# Fitting a minibinder to a bacterial cupin

A tryptophan in a helical turn offers its broad aromatic ring to the binder at this site, among loops and strands that supply both greasy side chains and hydrogen-bonding groups. The target is a bacterial cupin type-2 domain-containing protein, and the binder is a 76-residue helical miniprotein. All structures and binding effects here are computed, and none has been tested by experiment.

Target sequence: MEKDTLSTAVSEPVILRNGSQPSIKGPDAWFTGTVRIDPLFPAHTPARASSAYVTFEPGSRTAWHTHPLGQALIITAGVGRVQVQGGPIQEVRPGDTVWFPPYVKHWHGAAPGVAMTHISVAEEEGGNNVEWLEKVTEEQYTGN

Starting binder: MEKRPTTKEEQRELRRLYHELKEAHENGDPALAEIAEEFRKLFRPFISEESEEEMDRLSDDDLARHADAYMAILTV

Co-folded model of the target and the binder:
């Protein structure tokens, strides 16, 4: 009999080795510009958090979106931009962390001239962790 | 194929299929092929054409081994 997974206990750590999973190009439906997604950890039931590295080429960004349980970003390289609806665009740099509260409409991406990489962590609620909305227009992205 | 954001129902279904895919692969379950076909069909609208081509080239067992990458799209 395999280990009882009801408690989700694992006797050893689960190590996802760098290079064991392919990179995925961010879909045009959810991004403007060129974006690369590299998985970190999937949700391990009963835990609900999952994570990915996301790399944005200059000018690239997510669509507007929300997360039912919020989203944490950890900036690891380059220069990023973040904005909640109704607020100013704010620049972020390596070592910065960003918290978007539940259901707050927001976007994030790279600065116009510099690429950006962040870790994203989000939790699923009832199997859902994101709701994608409309694209961020060039005027919105620049603040015009 | 038209590319679009996932719905809440689709996210739940993808998570169900992800777990079934990994379990079928791990157990050598002959249902793997049917589960993999459903996974590919459901994911196809939400990934780039390049990722779709890569997904289509994978064997069903390799799809299961690489499934974490496809699920990461939901966390960005």
């Amino acid at each position: 009999m395999e280990k009882d997974t009801l408690s989700t206990a694992v006797s050893e750590p689960v190590i996802l080795r760098n290079g064991s999973q392919p990179s995925i190009k961010g879909p045009d439906a959810w991004f403007t510009g060129t974006v690369r997604i590299d998985p970190l950890f999937p949700a391990h039931t009963p835990a609900r958090a999952s994570s990915a590295y996301v790399t944005f080429e200059p000018g690239s960004r997510t669509a507007w979106h929300t997360h039912p349980l919020g989203q944490a970003l950890i900036i690891t390289a380059g220069v990023g931009r973040v904005q909640v609806q109704g607020g100013p665009i704010q620049e972020v740099r390596p070592g910065d962390t960003v918290w978007f509260p539940p259901y707050v409409k927001h976007w994030h991406g790279a600065a116009p001239g510099v690429a950006m990489t962040h870790i994203s962590v989000a939790e699923e609620e009832g199997g859902n962790n994101v709701e994608w909305l409309e694209k961020v227009t060039e005027e919105q992205y620049t603040g015009n | 194929m038209e590319k679009r954001p996932t719905t809440k129902e689709e996210q739940r279904e993808l998570r169900r299929l992800y777990h079934e895919l990994k379990e079928a692969h791990e157990n050598g379950d002959p249902a793997l092929a049917e589960i993999a076909e459903e996974f590919r069909k459901l994911f196809r609208p939400f990934i780039s054409e390049e990722s779709e081509e890569e997904m289509d080239r994978l064997s069903d067992d390799d799809l299961a081994r690489h499934a974490d990458a496809y699920m990461a799209i939901l966390t960005v």

The binder's N-terminal loop touches the target's Trp30, and its first helix lies along the target loop from Glu124 to Val130. Its fourth helix passes the target's Pro22, Ile24 and Pro39, and its tail reaches the strands. Each candidate makes one or more swaps in the baseline, the best design so far.

## 1. K8T, R12H and A69Y

Together, K8T, R12H and A69Y rank worse, and the baseline stays. No reliable pose emerges, so only the old contacts are known. The binder's Lys8 and Arg12 rest on the target's Gly126–Asn128 stretch, while its Ala69 nestles against the target's Pro22, Ile24 and Pro39. Tyrosine may be too bulky there, but any of the swaps could be responsible.

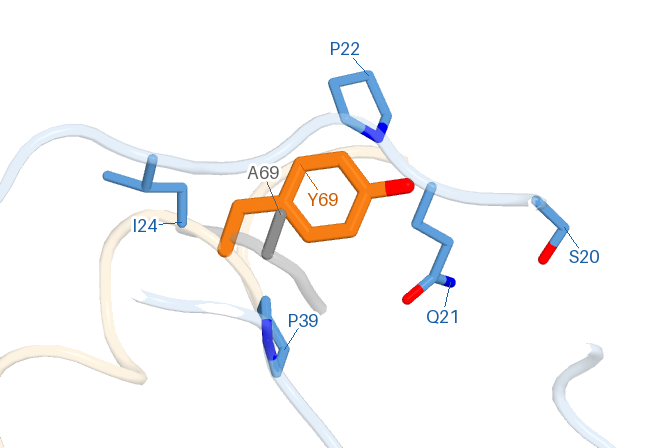
A69Y near the target's Pro22, Ile24 and Pro39, with the old side chain gray, the new one orange and target residues blue. Here and below, any dashes link polar atoms that lie close in one sampled model; only those that persist from model to model count as bonds in the text.

## 2. I73V

I73V leaves the modelled interaction about as strong as before and is not kept. In helix 4, valine retains isoleucine's contacts with the target's Ile24, Pro27 and Trp30 and also touches Ile37. This hydrophobic patch seems content with either branched side chain.

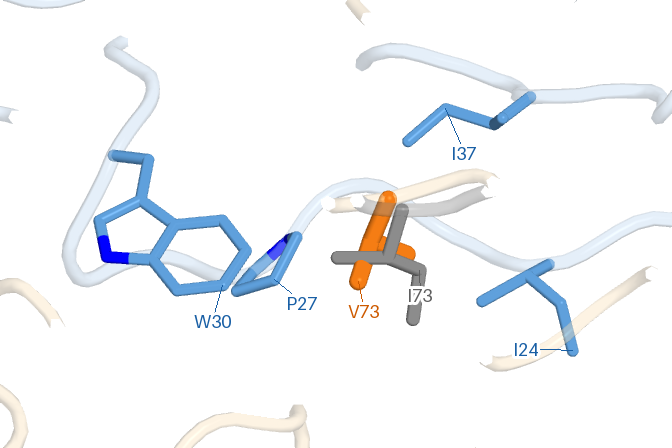
I73V among the target's Ile24, Pro27, Trp30 and Ile37.

## 3. R15K

With R15K, the ranking hardly moves, so arginine stays. Lysine preserves helix 1's salt bridge to the target's Glu124 and hydrogen bond to Asn129, but drops the bond to the Gly127 backbone. The shared positive charge may be what matters most.

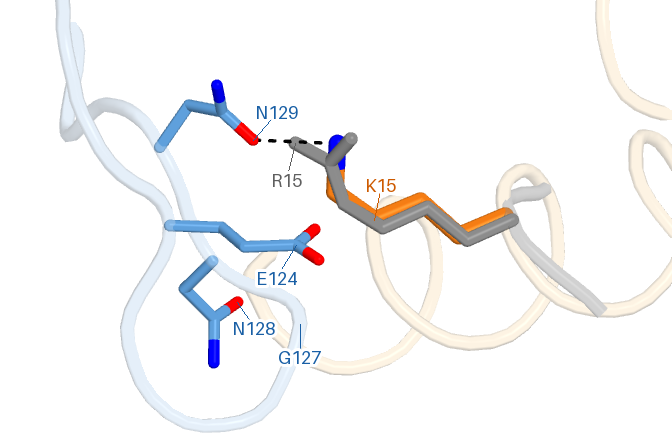
R15K beside the target's Glu124, Gly127 and Asn129.

## 4. E9L, I47P and E50D

Combining E9L, I47P and E50D makes no clear difference to the predicted interface, and none is carried forward. Binder position 9 has no lasting target contact either way, and loop position 47 only grazes the target's Pro27. In helix 3, the shorter Asp50 still forms glutamate's salt bridge with the target's Lys25.

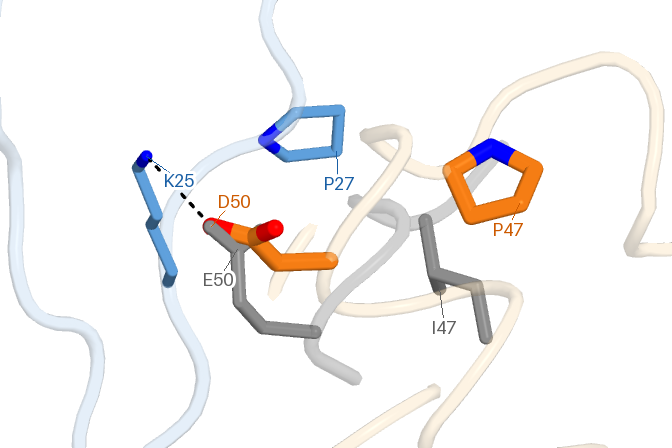
E50D and I47P near the target's Lys25 and Pro27.

## 5. R65E

R65E ranks about level with the baseline, which stands. This helix 4 residue hydrogen-bonds to the target's Gln21 through its backbone, both before and after. That probably explains why reversing the side chain's charge matters so little.

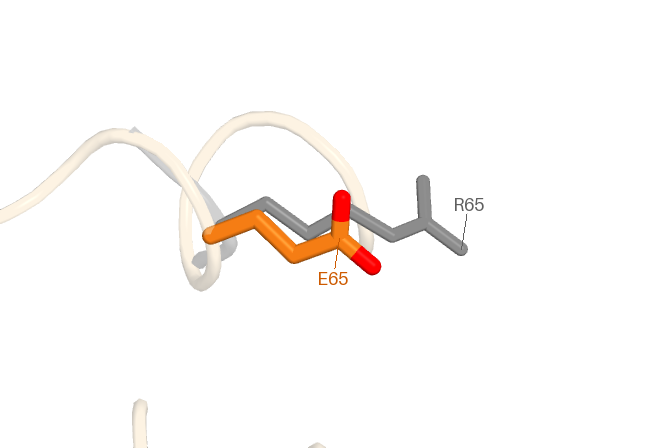
R65E, with no target residue close enough to be drawn.

## 6. T7I, Y18E and I73L

The trio T7I, Y18E and I73L is expected to give a weaker binder and is dropped. It yields no dependable pose. In the baseline, the binder's Thr7 has no steady contact, its Tyr18 brushes the target's Pro42, and its Ile73 sits on the Trp30 patch. Leucine branches differently from isoleucine and valine, but its effect cannot be separated from the others.

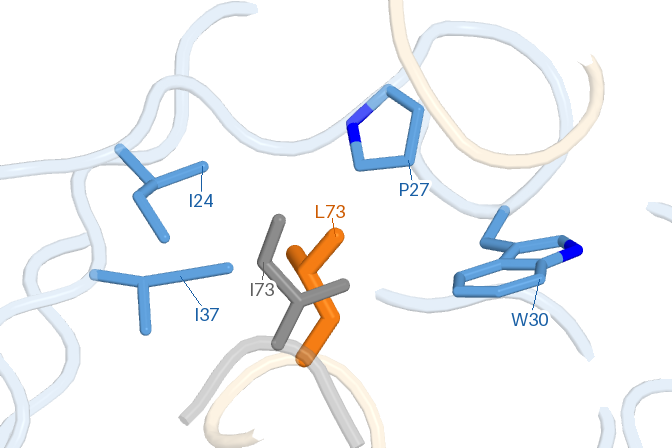
I73L beside the target's Ile24, Pro27, Trp30 and Ile37.

## 7. K3M, K8Q and A69F

With K3M, K8Q and A69F, the modelled interface deteriorates sharply, leaving the baseline in place. The binder's Lys3 only skims the target's Ala29 and its Lys8 rests on Asn128; their replacements cannot be placed with confidence. An aromatic ring at binder position 69 again accompanies a loss, suggesting crowding, although both such candidates also replace Lys8.

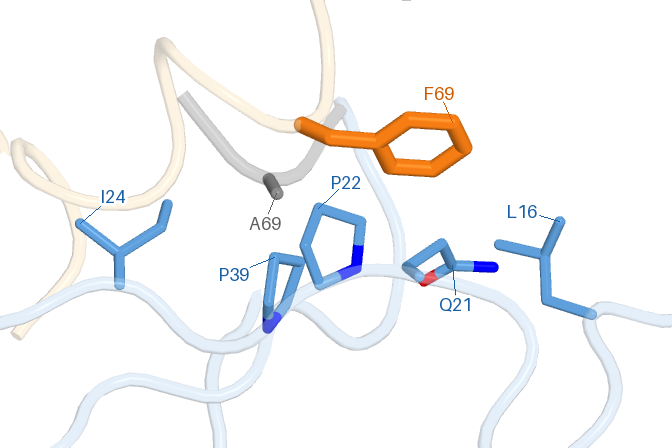
A69F near the target's Gln21, Pro22, Ile24 and Pro39.

## 8. Q11E

Q11E is predicted to stabilize the complex and becomes the baseline. In helix 1, glutamine lay against the target's Asn128 and hydrogen-bonded to the backbone of Asn129 and Val130. Glutamate gives up the Val130 bond but gains one to Asn128, as does the binder's neighboring Arg12. A carboxylate is a strong hydrogen-bond acceptor, which may suit this amide-rich loop.

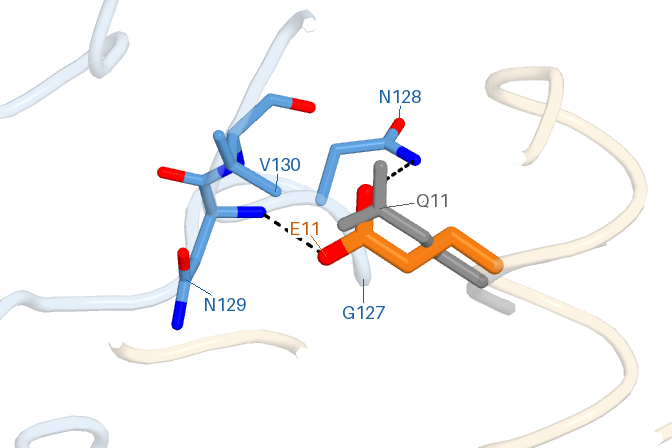
Q11E against the target's Asn128, Asn129 and Val130.

## 9. T75V

T75V has little effect on predicted binding, so threonine remains. In the binder's tail, valine loses the hydroxyl's hydrogen bonds to the target's Ser50 and Asn129, adds packing against Ala52 and Ala122, and keeps the backbone bond to Ser120. The polar losses and nonpolar gains appear to cancel.

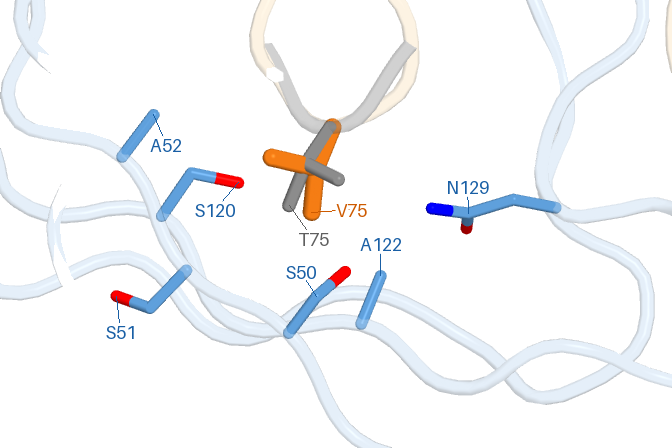
T75V among the target's Ser50, Ala52, Ser120, Ala122 and Asn129.

## 10. P5L

The modelled interaction gets weaker with P5L, and the swap is discarded. Proline in the binder's N-terminal loop leans on the target's Trp30, whereas leucine reaches Trp132 and Leu133 instead. Those new hydrophobic contacts apparently do not make up for leaving Trp30.

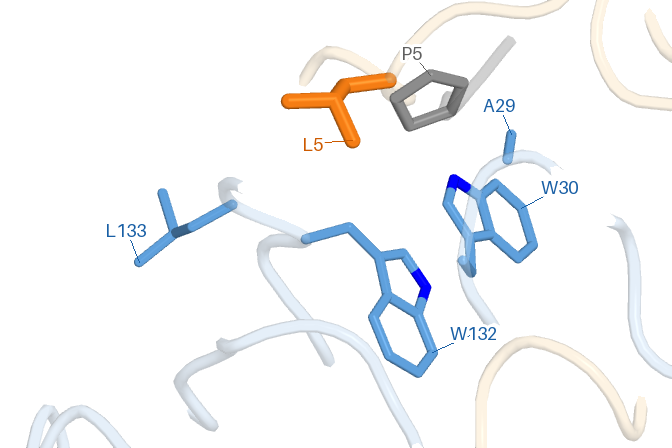
P5L near the target's Trp30, Trp132 and Leu133.

## 11. R12A, I73V and V76T

R12A, I73V and V76T together are predicted to destabilize the complex, so the baseline holds. The binder's Ala12 loses arginine's hydrogen bond to the target's Asn128, while its Val73 keeps isoleucine's contacts. Its terminal Thr76 brings a hydroxyl among the target's hydrophobic Phe31, Ile37 and Val54 and loses touch with Trp132. Since I73V alone was neutral earlier, suspicion falls on the other swaps.

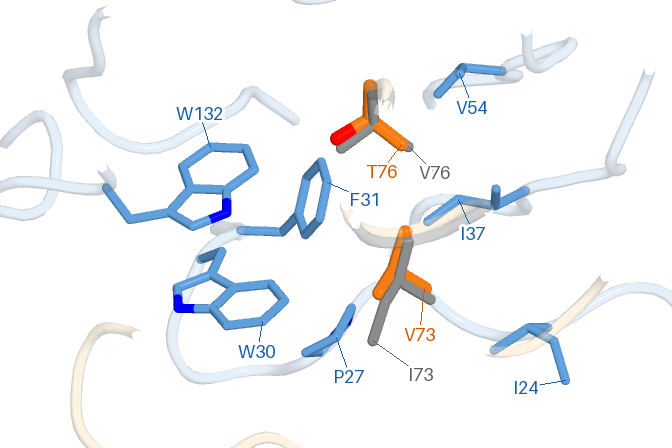
V76T and I73V near the target's Trp30, Phe31, Ile37, Val54 and Trp132.

## 12. E11D

E11D is expected to make a much weaker binder, and glutamate stays. The complex no longer has a trustworthy pose. Aspartate carries the same charge on a shorter side chain, so it may be unable to reach the target's Asn128 and the Asn129 backbone. Glutamine and glutamate both have that reach.

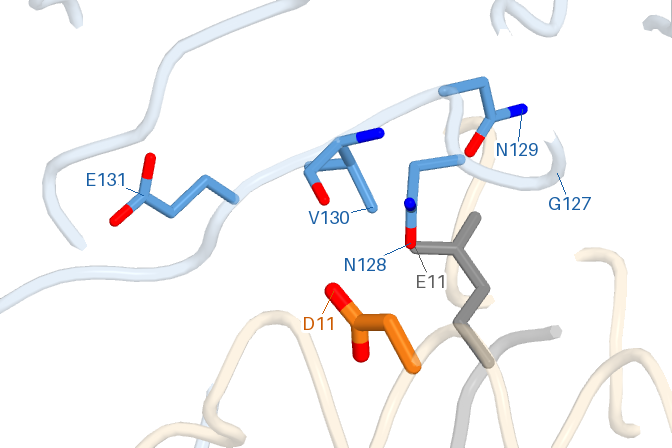
E11D beside the target's loop from Gly127 to Glu131.

## 13. A67F

A67F ranks far worse and is set aside. The binder's Ala67, in helix 4, has only a glancing contact with the target's Gln21, and phenylalanine produces no convincing pose. The contacts do not explain the loss, though a large ring might disturb the binder's own packing.

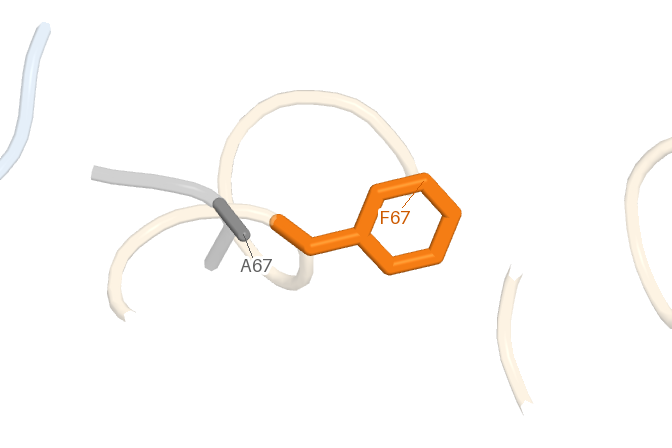
A67F, with no target residue near enough to appear.

## 14. E54R

After E54R, the modelled interface is neither clearly better nor worse, and the baseline is unchanged. Either side chain in helix 3 just brushes the target's Ser23, so the charge here seems to have little to act on.

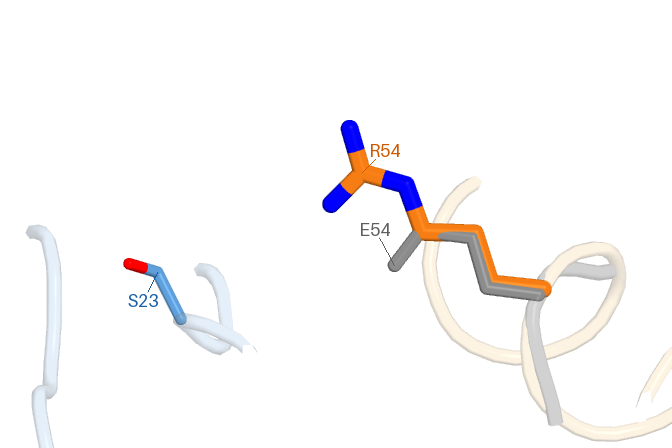
E54R near the target's Ser23.

## 15. A72I

A72I is predicted to destabilize the complex severely and goes no further. Alanine in helix 4 packs against the target's Pro39, while isoleucine leaves the binder without a reliable placement. There is probably room here for a methyl group and little more.

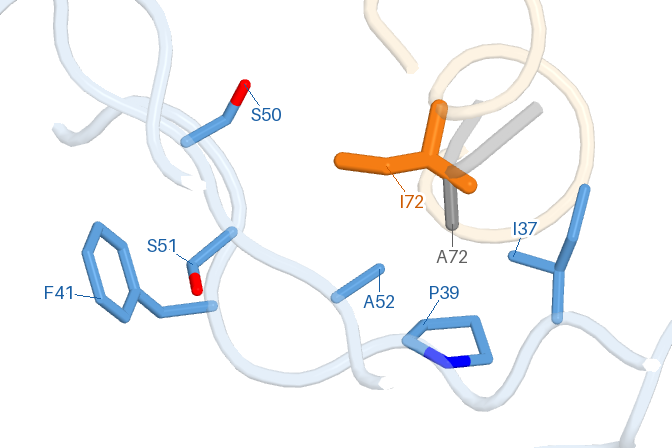
A72I near the target's Ile37, Pro39 and Phe41.

## 16. L74F

With L74F, the modelled interaction gets stronger, and this becomes the baseline. Leucine's contact from helix 4 was a backbone hydrogen bond to the target's Asn129. That bond goes, as does the one from the binder's Thr75 to Asn129, but phenylalanine packs against the target's Trp30 and Val130. Covering these hydrophobic surfaces with a ring plausibly outweighs the lost bonds.

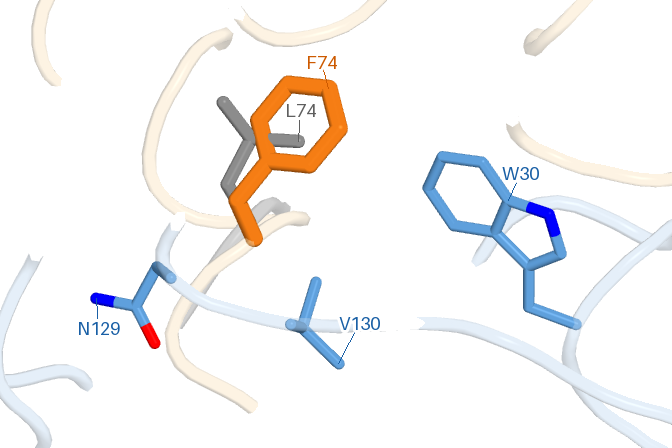
L74F beside the target's Trp30, Asn129 and Val130.

## 17. P5V, S51D and T75V

The modelled interface improves with P5V, S51D and T75V, and all are kept. The binder's Pro5 has no steady contact in this baseline, but valine touches the target's Ala29, Trp30 and Trp132, engaging the Trp30 that leucine missed. In helix 3, Asp51 packs against the target's Ile24 and hydrogen-bonds to the backbone of Lys25, a residue serine only grazed. The binder's Val75 again trades hydrogen bonding for packing. T75V alone was neutral on an earlier baseline, and no single swap can claim the gain.

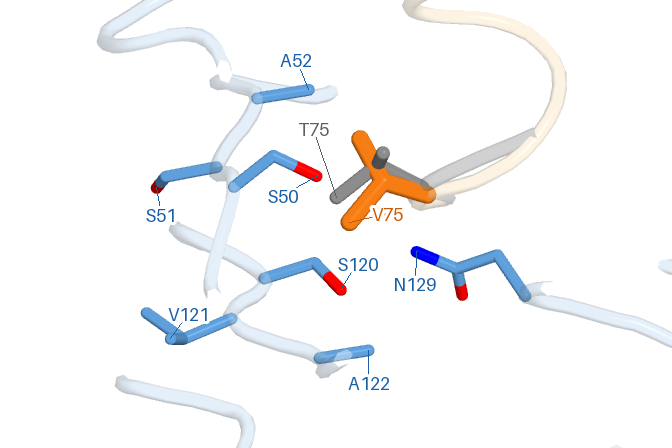
T75V among the target's Ser50, Ser51, Ala52, Ala122 and Asn129.

## What this target wants

The best design carries P5V, Q11E, S51D, L74F and T75V. It ranks far better than the start and has a confidently predicted interface.

Final binder: MEKRVTTKEEERELRRLYHELKEAHENGDPALAEIAEEFRKLFRPFISEEDEEEMDRLSDDDLARHADAYMAIFVV

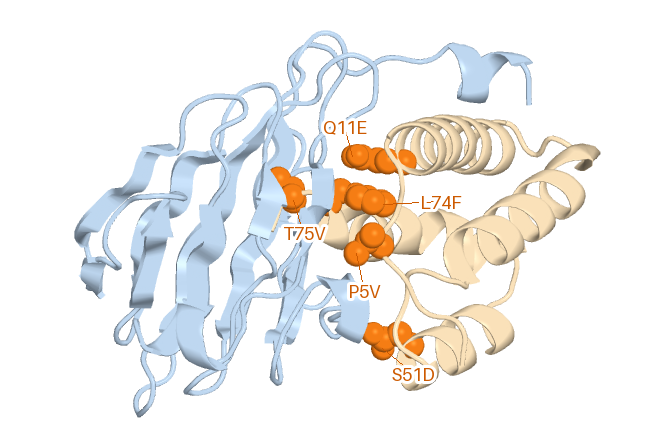
The final complex, with the target pale blue, the binder pale orange and the changed side chains as orange spheres.

The predictions favor hydrophobic cover around the target's Trp30: phenylalanine at binder position 74, and isoleucine or valine at 73. In the best design, the binder's Val5 joins them, its Val76 meets the target's Phe31, Ile37, Val54 and Trp132, and its Asp51 bonds to the target's Lys25 backbone, though their separate contributions are unresolved. Binder position 75 accepts threonine or valine.

Along the target's Glu124–Asn129 loop, the models favor long polar side chains on the binder: glutamate at 11, arginine or lysine at 15 for the salt bridge and, less certainly, arginine at 12. Charge seems to matter little at binder positions 54 and 65.

The predictions argue against shortening the binder's Glu11, placing leucine at 5, or adding bulk at Ala67, Ala72 and probably Ala69. Helix 4 appears to need its alanines kept small, with the large ring placed where it can reach the target's Trp30.